# Mutating a helical minibinder against a Pedobacter glycosyl transferase

The target was a family 25 glycosyl transferase from Pedobacter: MIFNVATTASSLSLQRQADLTPLLSAHGIDYHFYSGAITALRYDGLYNTAKQIIRAHINDNYVIFAEDDLVLTREFSQAYLKTCIDQASILKLDVLATGAWLSYEEVPVAENLLKIGGFRGTQLTVIFKSAYQALLDAPVYNHFEDTISKYQPKLQIGLTFPFLSKQREDIPSMIVEKNHNYLFHENEDKISVRLGLKNQVQIKKRHLSF

The starting minibinder had 65 residues: MESEEEAARASRRALFEAIFDLDDRLFDLEERGEDGDEGGREEKRRLKELILQFVRRLMDEAAAQ

Backbone model:
Amino acid sequence: MIFNVATTASSLSLQRQADLTPLLSAHGIDYHFYSGAITALRYDGLYNTAKQIIRAHINDNYVIFAEDDLVLTREFSQAYLKTCIDQASILKLDVLATGAWLSYEEVPVAENLLKIGGFRGTQLTVIFKSAYQALLDAPVYNHFEDTISKYQPKLQIGLTFPFLSKQREDIPSMIVEKNHNYLFHENEDKISVRLGLKNQVQIKKRHLSF
Amino acid sequence: MESEEEAARASRRALFEAIFDLDDRLFDLEERGEDGDEGGREEKRRLKELILQFVRRLMDEAAAQ
């Protein structure tokens, strides 16, 4: 399993890469860093890098897109993600999110999988071949997340549940309010309550005790 | 009852759209490298605070439903 990580040349991105490398290696995950910010046009950014990643994998059935602020949750494993990818493929999903700090119109479609109307949080996203051309054809000046969730309404979007990823906060700040990191947890709880889903970890622990 | 349901749905949609717009502005500030000086850092902090405020309103409205 190969993670294709969008990065920049900034000192912040270099620190994020240095922090991410041992995490991915400890999980046995292969990875490739793609630096879009080496271009002369800084605003070419994330979406242009996402297009480069898609083009590099144009013949693959899917590509795993990541950002340098990726954090893996305790529910993450390669086997679990592979199961979710296989389920998403069977269900003909075009894009699979693995964690979202904002999502809407969530509907359960399999044990560990929601179908959603849109989301924020592309730190770890599976892009299926059926989505490649739509994402390549869209203009780079659209935001990558908006292209997926807003401008390409025919794309079928999944979200793993429980979440397998979230975004890190680069400076845990004693002076700044909560970051996007805690919003992932709050959104996961909102989904659980609204849809009547039980905590998967608590359910698994109960079954193991029998 | 239907008009109250429609107003609630419109309010949630407006909050989602506002959050998307704020997050896009935050992303653009960062992409253009305009967050490096004091003015840019202050604007970044303000955008993050507004996003959190609107997300909290969305969560509060969901709990009231």
């Amino acid at each position: 399993m190969i993670f294709n990580v969008a990065t920049t040349a900034s000192s912040l991105s270099l620190q994020r890469q240095a922090d991410l490398t041992p995490l991915l290696s400890a999980h046995g995950i292969d990875y490739h860093f793609y630096s879009g910010a080496i271009t002369a046009l800084r605003y070419d950014g994330l979406y242009n890098t996402a297009k480069q990643i898609i083009r590099a994998h144009i013949n693959d059935n899917y590509v795993i897109f990541a950002e340098d602020d990726l954090v893996l949750t305790r529910e993450f494993s390669q086997a679990y993600l592979k199961t979710c990818i296989d389920q998403a493929s069977i269900l003909k999903l075009d894009v699979l999110a693995t964690g979202a700090w904002l999502s809407y119109e969530e509907v359960p479609v399999a044990e560990n999988l929601l179908k959603i109307g849109g989301f924020r949080g592309t730190q770890l996203t599976v892009i299926f071949k059926s989505a490649y051309q739509a994402l390549l054809d869209a203009p780079v000046y659209n935001h990558f997340e908006d292209t997926i969730s807003k401008y390409q309404p025919k794309l079928q979007i999944g979200l793993t549940f429980p979440f397998l990823s979230k975004q890190r906060e680069d400076i845990p700040s004693m002076i700044v309010e909560k970051n996007h990191n805690y919003l992932f947890h709050e959104n996961e709880d909102k989904i659980s309550v609204r849809l009547g889903l039980k905590n998967q970890v608590q359910i698994k622990k109960r079954h193991l005790s029998f | 009852m239907e008009s109250e349901e429609e107003a609630a749905r419109a309010s949630r949609r407006a909050l989602f759209e506002a959050i998307f717009d704020l997050d896009d502005r935050l992303f653009d500030l960062e992409e253009r490298g305009e967050d490096g000086d004091e003015g840019g850092r202050e604007e970044k902090r303000r955008l993050k605070e507004l996003i959190l405020q609107f997300v909290r309103r969305l969560m509060d409205e969901a709990a009231a439903q």

Let's begin with the site. The binder's first helix laid Phe16, Ile19 and Phe20 against a hydrophobic strand of the target, running from Trp101 to Tyr104. Further along, binder Asp23 and Asp24 paired with target Arg120, close to the acidic Glu145 and Asp146. The second helix met the target around Leu183, Glu186 and Lys190.

Nothing here was measured: the structures were predicted, and each effect on binding was a computed judgment of the modelled interface. Each trial mutated the best design so far, the parent sequence, and was compared with it.

## 1. D23I+D24L

D23I+D24L put hydrophobic side chains in place of both binder aspartates that formed salt bridges with target Arg120. Predicted binding was far weaker, and no reliable pose emerged. Losing both partners probably left the arginine's charge poorly compensated.

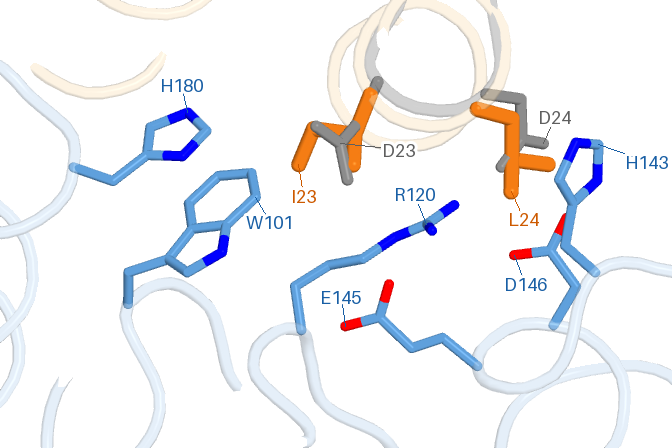
D23I+D24L laid onto the parent pose near target Trp101, Arg120 and Asp146, with old side chains gray, new ones orange and target residues blue. The close-ups each come from a single predicted structure, whose polar contacts are dashed; a bond that most other predictions lack is treated as absent in the text.

## 2. R13F+D23F

R13F+D23F replaced binder Arg13, which grazed target Tyr104, and binder Asp23, which lay against target Trp101 and Arg120. The result was a large predicted loss, with the binder's placement uncertain. A phenyl ring can stack on tryptophan, but it cannot supply a salt bridge.

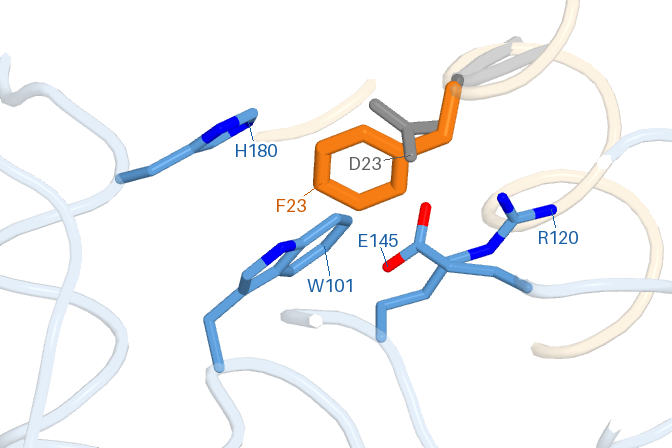
D23F laid onto the parent pose, among target Trp101, Arg120, Glu145 and His180.

## 3. I19V+D23E

I19V+D23E shortened binder Ile19, which touched target Trp101 and Leu102, and lengthened an acid paired with target Arg120. The pair was predicted to be deleterious and gave no dependable pose. Since the charge was preserved, side-chain size or reach may have mattered.

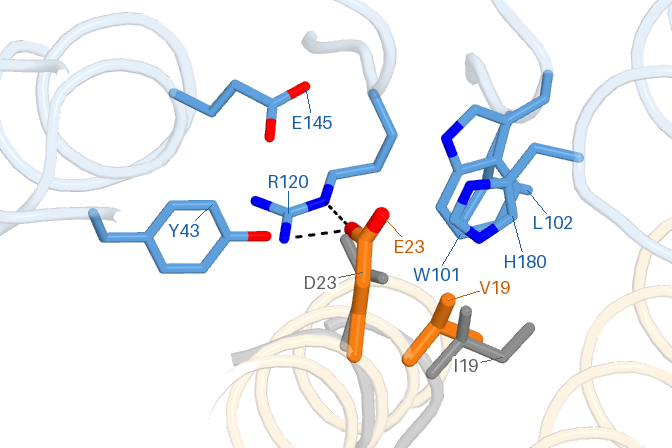
I19V+D23E with target Trp101, Leu102 and Arg120.

## 4. R13E+E31K

R13E+E31K reversed two binder charges: Arg13 had brushed target Tyr104, and Glu31 had hydrogen-bonded to the backbone of target Gly45. Predicted affinity was much lower. The complex was unresolved, though lysine could not have accepted a hydrogen bond as glutamate can.

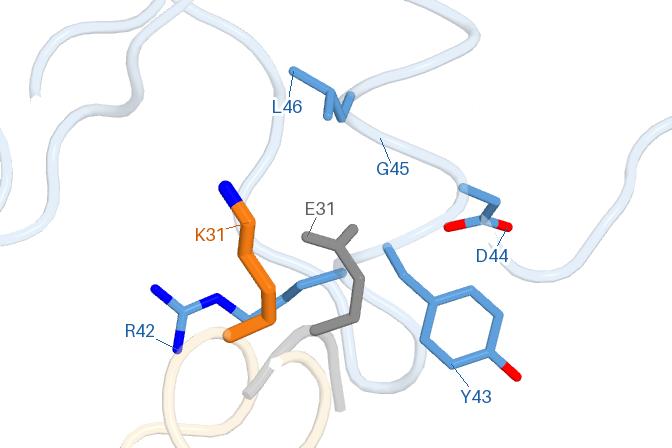
E31K beside the target stretch from Arg42 to Leu46.

## 5. E31K+L52I

E31K+L52I changed the same partner of target Gly45, along with binder Leu52, which rested on target Lys178 and Leu183. This was predicted to be very damaging, and the binder found no clear position. Two large losses cast suspicion on Lys31, although it was never tested alone.

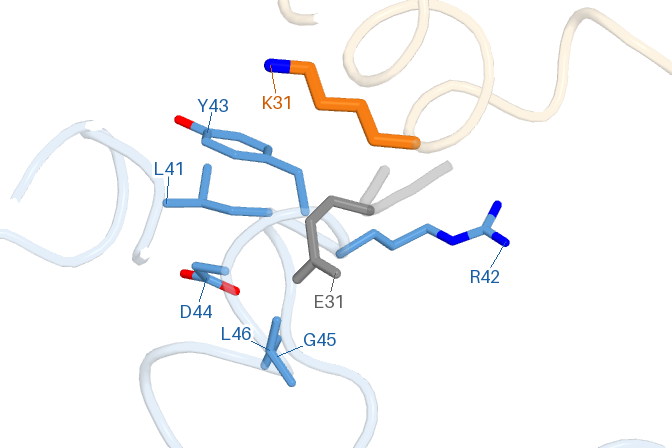
E31K near target Leu41, Arg42, Tyr43 and Gly45.

## 6. E31R+L52Y

E31R+L52Y put arginine where the binder had bonded to target Gly45, and tyrosine where it had touched target Lys178 and Leu183. Predicted binding was weaker, without a trustworthy pose. Positive charge at position 31 may have been unsuitable, or the tyrosine too bulky.

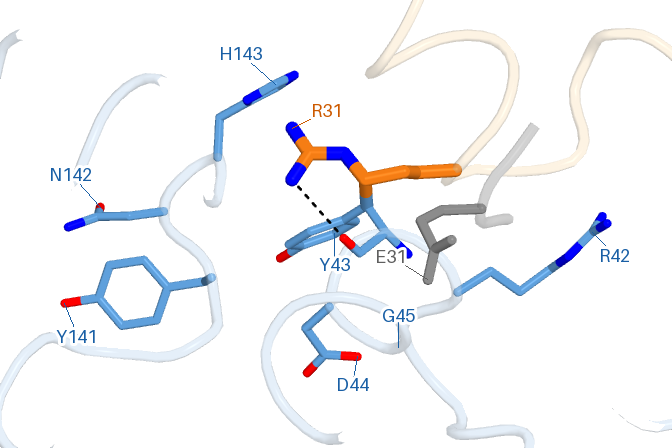
E31R with target Arg42, Tyr43, Gly45 and His143.

## 7. D23Y+G33K

D23Y+G33K altered binder Asp23, a partner of target Arg120, and the binder's loop residue Gly33, which skimmed target Arg42. A large predicted loss followed, with no settled arrangement. The missing salt bridge was one plausible cause, and a less flexible loop was another.

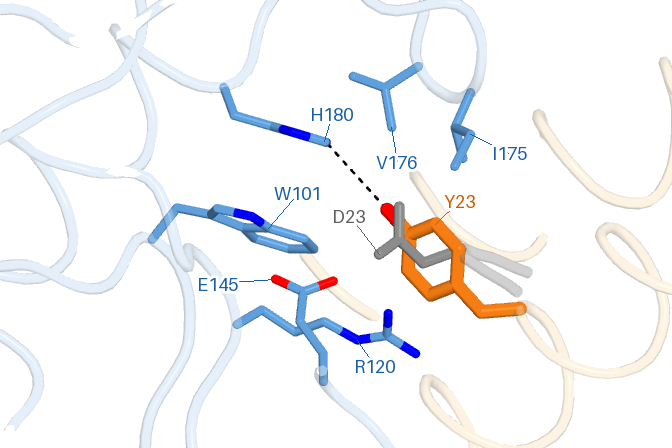
D23Y among target Trp101, Arg120, Glu145 and His180.

## 8. R13Q+R32F

R13Q+R32F removed two binder arginines, the first lightly touching target Tyr104 and the second lying against target Tyr43. Predicted affinity was lower. With no credible pose to inspect, the contacts offered no explanation.

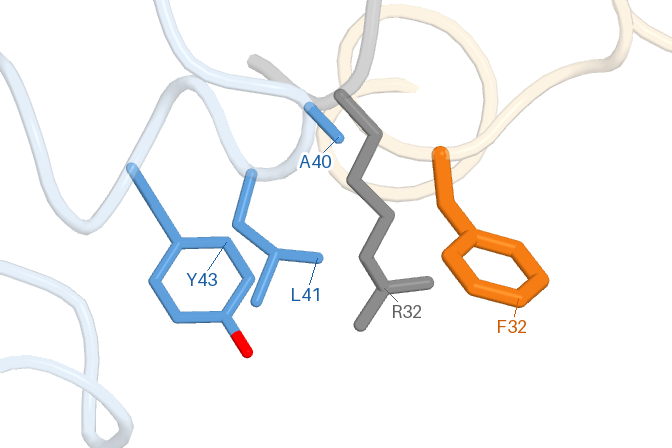
R32F near target Ala40, Leu41 and Tyr43.

## 9. K48Y+L52R

On the second helix, K48Y+L52R replaced binder Lys48, which had no consistent partner, and binder Leu52, which touched target Lys178 and Leu183. The mutations were predicted to be strongly deleterious. The docking was uncertain, but arginine may have been a poor neighbor for a lysine and a leucine.

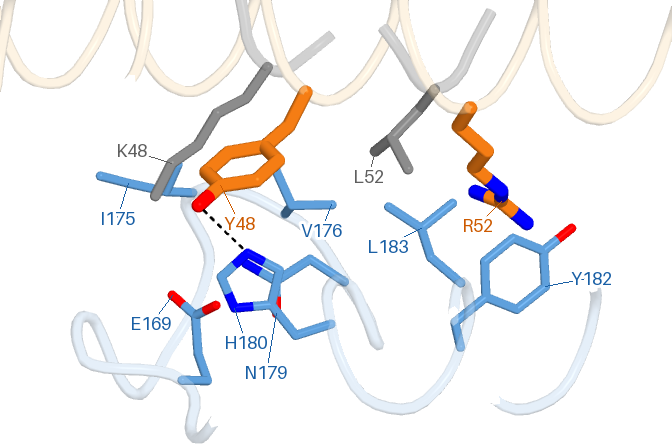
K48Y+L52R with target His180, Tyr182 and Leu183.

## 10. D24Y+V55W

D24Y+V55W introduced aromatics at binder Asp24, which contacted target Arg120 and His143, and binder Val55, which sat against target Leu183. The outcome was a predicted loss, with the pose in doubt. Either ring might have crowded a space that had held a small side chain.

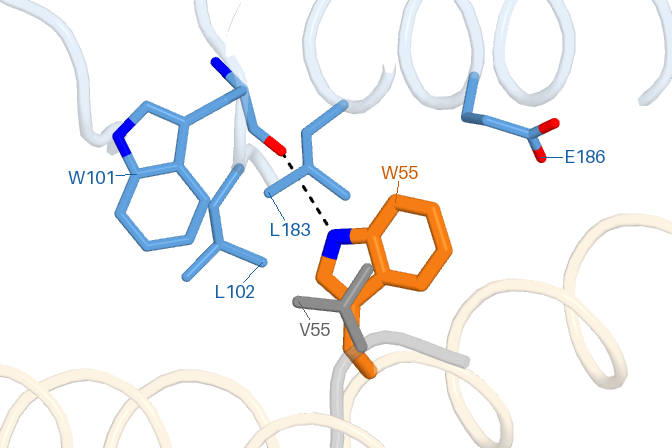
V55W among target Trp101, Leu102, Leu183 and Glu186.

## 11. D23L+G33L

D23L+G33L substituted leucine for a binder acid paired with target Arg120 and for the glycine near target Arg42. Predicted binding was far weaker, and no reliable complex formed in the model. Every replacement of binder Asp23 had accompanied a loss, suggesting a need for that short acid, though each came with another mutation.

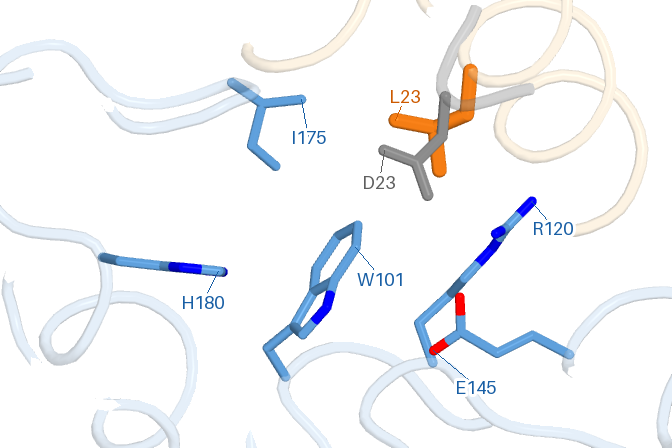
D23L beside target Trp101, Arg120, Glu145 and His180.

## 12. I19F+D24Q

I19F+D24Q enlarged binder Ile19, against target Trp101 and Leu102, and turned binder Asp24, paired with target Arg120, into a longer amide. The combination was predicted to be highly damaging and left the pose undetermined. Added bulk at either position may have held the helix off the surface.

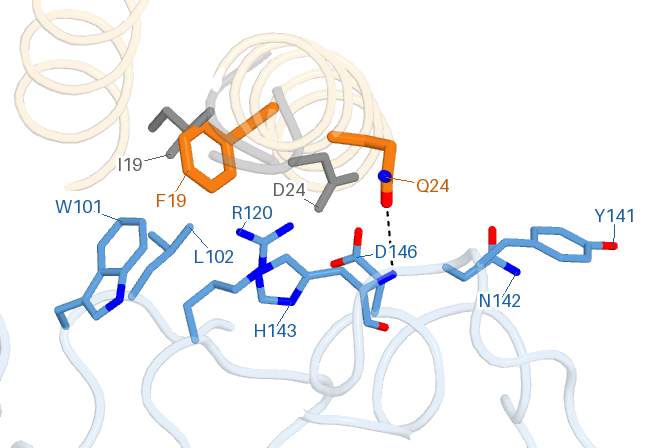
I19F+D24Q with target Trp101, Leu102, Arg120 and Asp146.

## 13. I19V+G33H

I19V+G33H trimmed the binder isoleucine touching target Trp101 and Leu102 and replaced the glycine that grazed target Arg42. This was predicted to be neutral, and the parent sequence stayed.

Val19 kept only target Leu102, while His33 made no lasting contact. Elsewhere, binder Glu17, Phe20 and Asp23 gained contacts with target Lys150, Phe119 and His180, respectively, perhaps in compensation. The tolerance of valine here pointed to D23E as the likelier problem in trial 3.

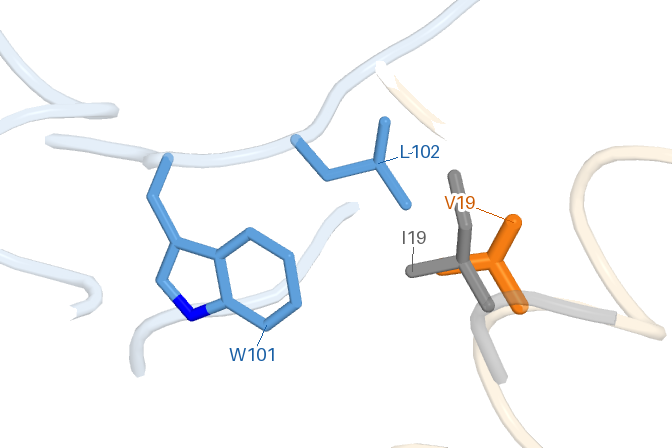
I19V beside target Trp101 and Leu102.

## 14. E31D+A63M

E31D+A63M shortened the binder acid bonded to target Gly45 and extended binder Ala63, which had no regular contact. Predicted affinity was higher, and this became the parent sequence.

The pose shifted. Asp31 lay against target Leu41 and Arg42, hydrogen-bonding to the latter's backbone, and Met63 reached target Val193. Binder Phe16 gained target Gly118, binder Phe20 gained target Asp146, and binder Phe27 traded target Leu46 for Tyr43. Binder Asp24 and Asp28 let go of target His143. The shorter acid, the added hydrophobic contact or the reseating could each have contributed.

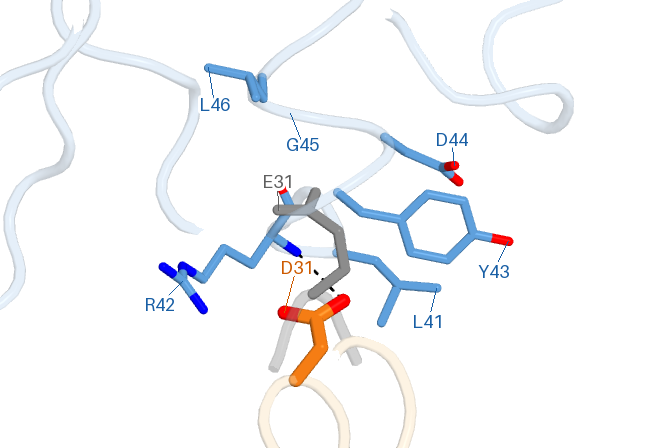
E31D along the target stretch from Leu41 to Leu46.

## 15. D31Y+R56Q

In the new parent sequence, D31Y+R56Q replaced binder Asp31, against target Leu41 and Arg42, and binder Arg56, now salt-bridged to target Glu186. Predicted binding was weaker.

Tyr31 spread across target Thr39 to Arg42 and bonded to the Thr39 backbone, and binder Arg13 paired with target Glu105. However, Gln56 had no steady partner, and binder Ile51 left target Trp101. The new contacts apparently did not repay what was lost.

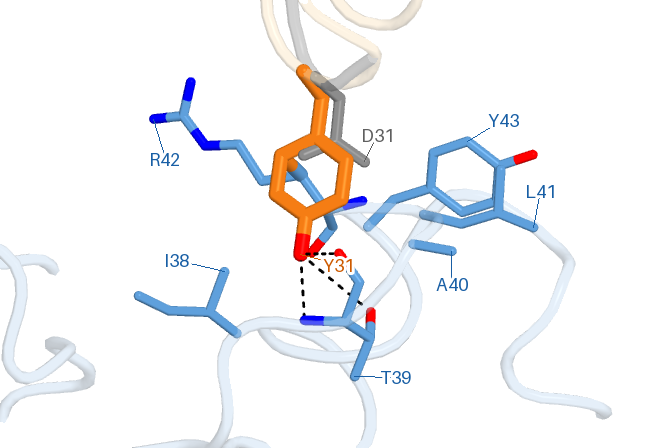
D31Y with target Thr39, Ala40, Leu41 and Arg42.

## 16. K48L+A62L

K48L+A62L changed two peripheral binder residues: Lys48 just reached target Lys178, and Ala62 brushed target Lys190 and Arg194. The predicted loss was large, and no convincing pose remained. Such faint contacts did not explain it, although leucines may have suited these charged surroundings poorly.

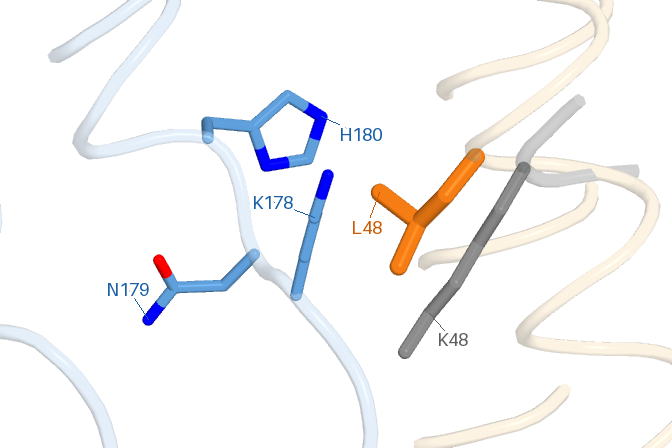
K48L near target Lys178, Asn179 and His180.

## 17. I51N+L58I

I51N+L58I mutated binder Ile51, which leaned on target Trp101, and binder Leu58, at the edge of target Leu102 and Ser103. Predicted affinity was far lower, with the binder's position unclear. Polar asparagine or the altered branching may have disturbed hydrophobic packing, at the interface or between the binder's helices.

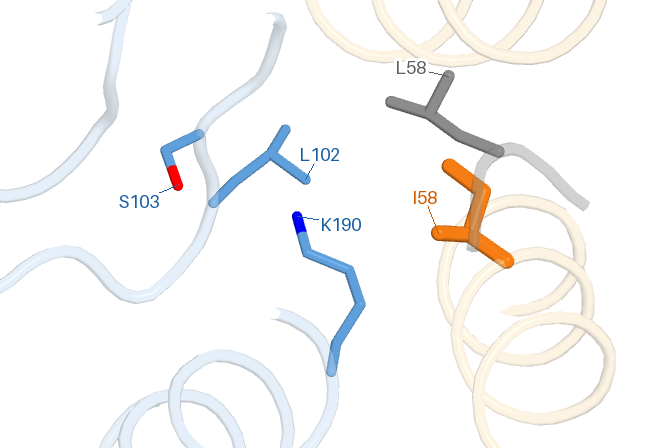
L58I with target Leu102, Ser103 and Lys190.

## 18. D24N+M59W

D24N+M59W neutralized binder Asp24, which paired with target Arg120 but sat near the like charge of target Asp146. It also enlarged binder Met59, which touched target Glu186, Asn187 and Lys190. The predicted gain was large, and both mutations were kept.

Asn24 hydrogen-bonded to both target Arg120 and Asp146. Trp59 retained methionine's contacts, added target Leu183 and hydrogen-bonded to target Asn187. Binder Ala62 settled against target Arg194, while binder Ile51 and Arg56 lost target Trp101 and Glu186, respectively. Asparagine plausibly relieved repulsion without glutamine's extra length, and the indole covered more surface, but their contributions could not be separated.

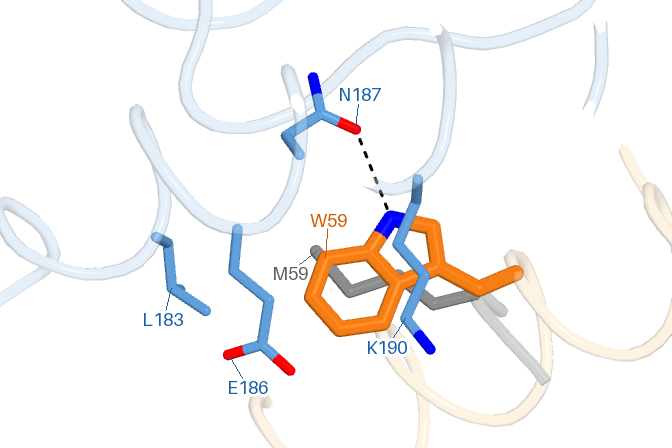
M59W against target Leu183, Glu186, Asn187 and Lys190.

## What the predictions favored

The best design carried E31D+A63M and D24N+M59W, and its predicted binding was far stronger than that of the start: MESEEEAARASRRALFEAIFDLDNRLFDLEDRGEDGDEGGREEKRRLKELILQFVRRLWDEAMAQ

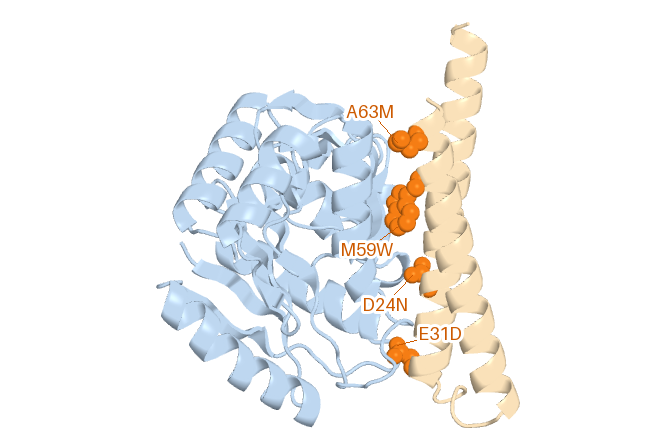
The final complex, with the target pale blue, the binder pale orange, and D24N, E31D, M59W and A63M as orange spheres.

So what did this target want? On the binder's first helix, the predictions favored a hydrophobic face, with aromatic Phe16 and Phe20 and a modest aliphatic side chain at 19 covering the region around target Trp101, Leu102 and Phe119. Beside it they favored short polar residues: aspartate at 23 for target Arg120, and asparagine at 24 to bridge that arginine and target Asp146. Further on, binder Phe27 and a short acid at 31 met the target around Arg42.

On the second helix, the favored design offered a large aromatic at 59 to the target helix around Asn187, and a flexible hydrophobic residue at 63 to target Val193 and Arg194.

The predictions argued against replacing binder Asp23, adding bulk at 19 or 24, placing positive charge at 31 or 52, and making 51 polar. Because all mutations came in pairs, each of these single-position preferences remained an inference.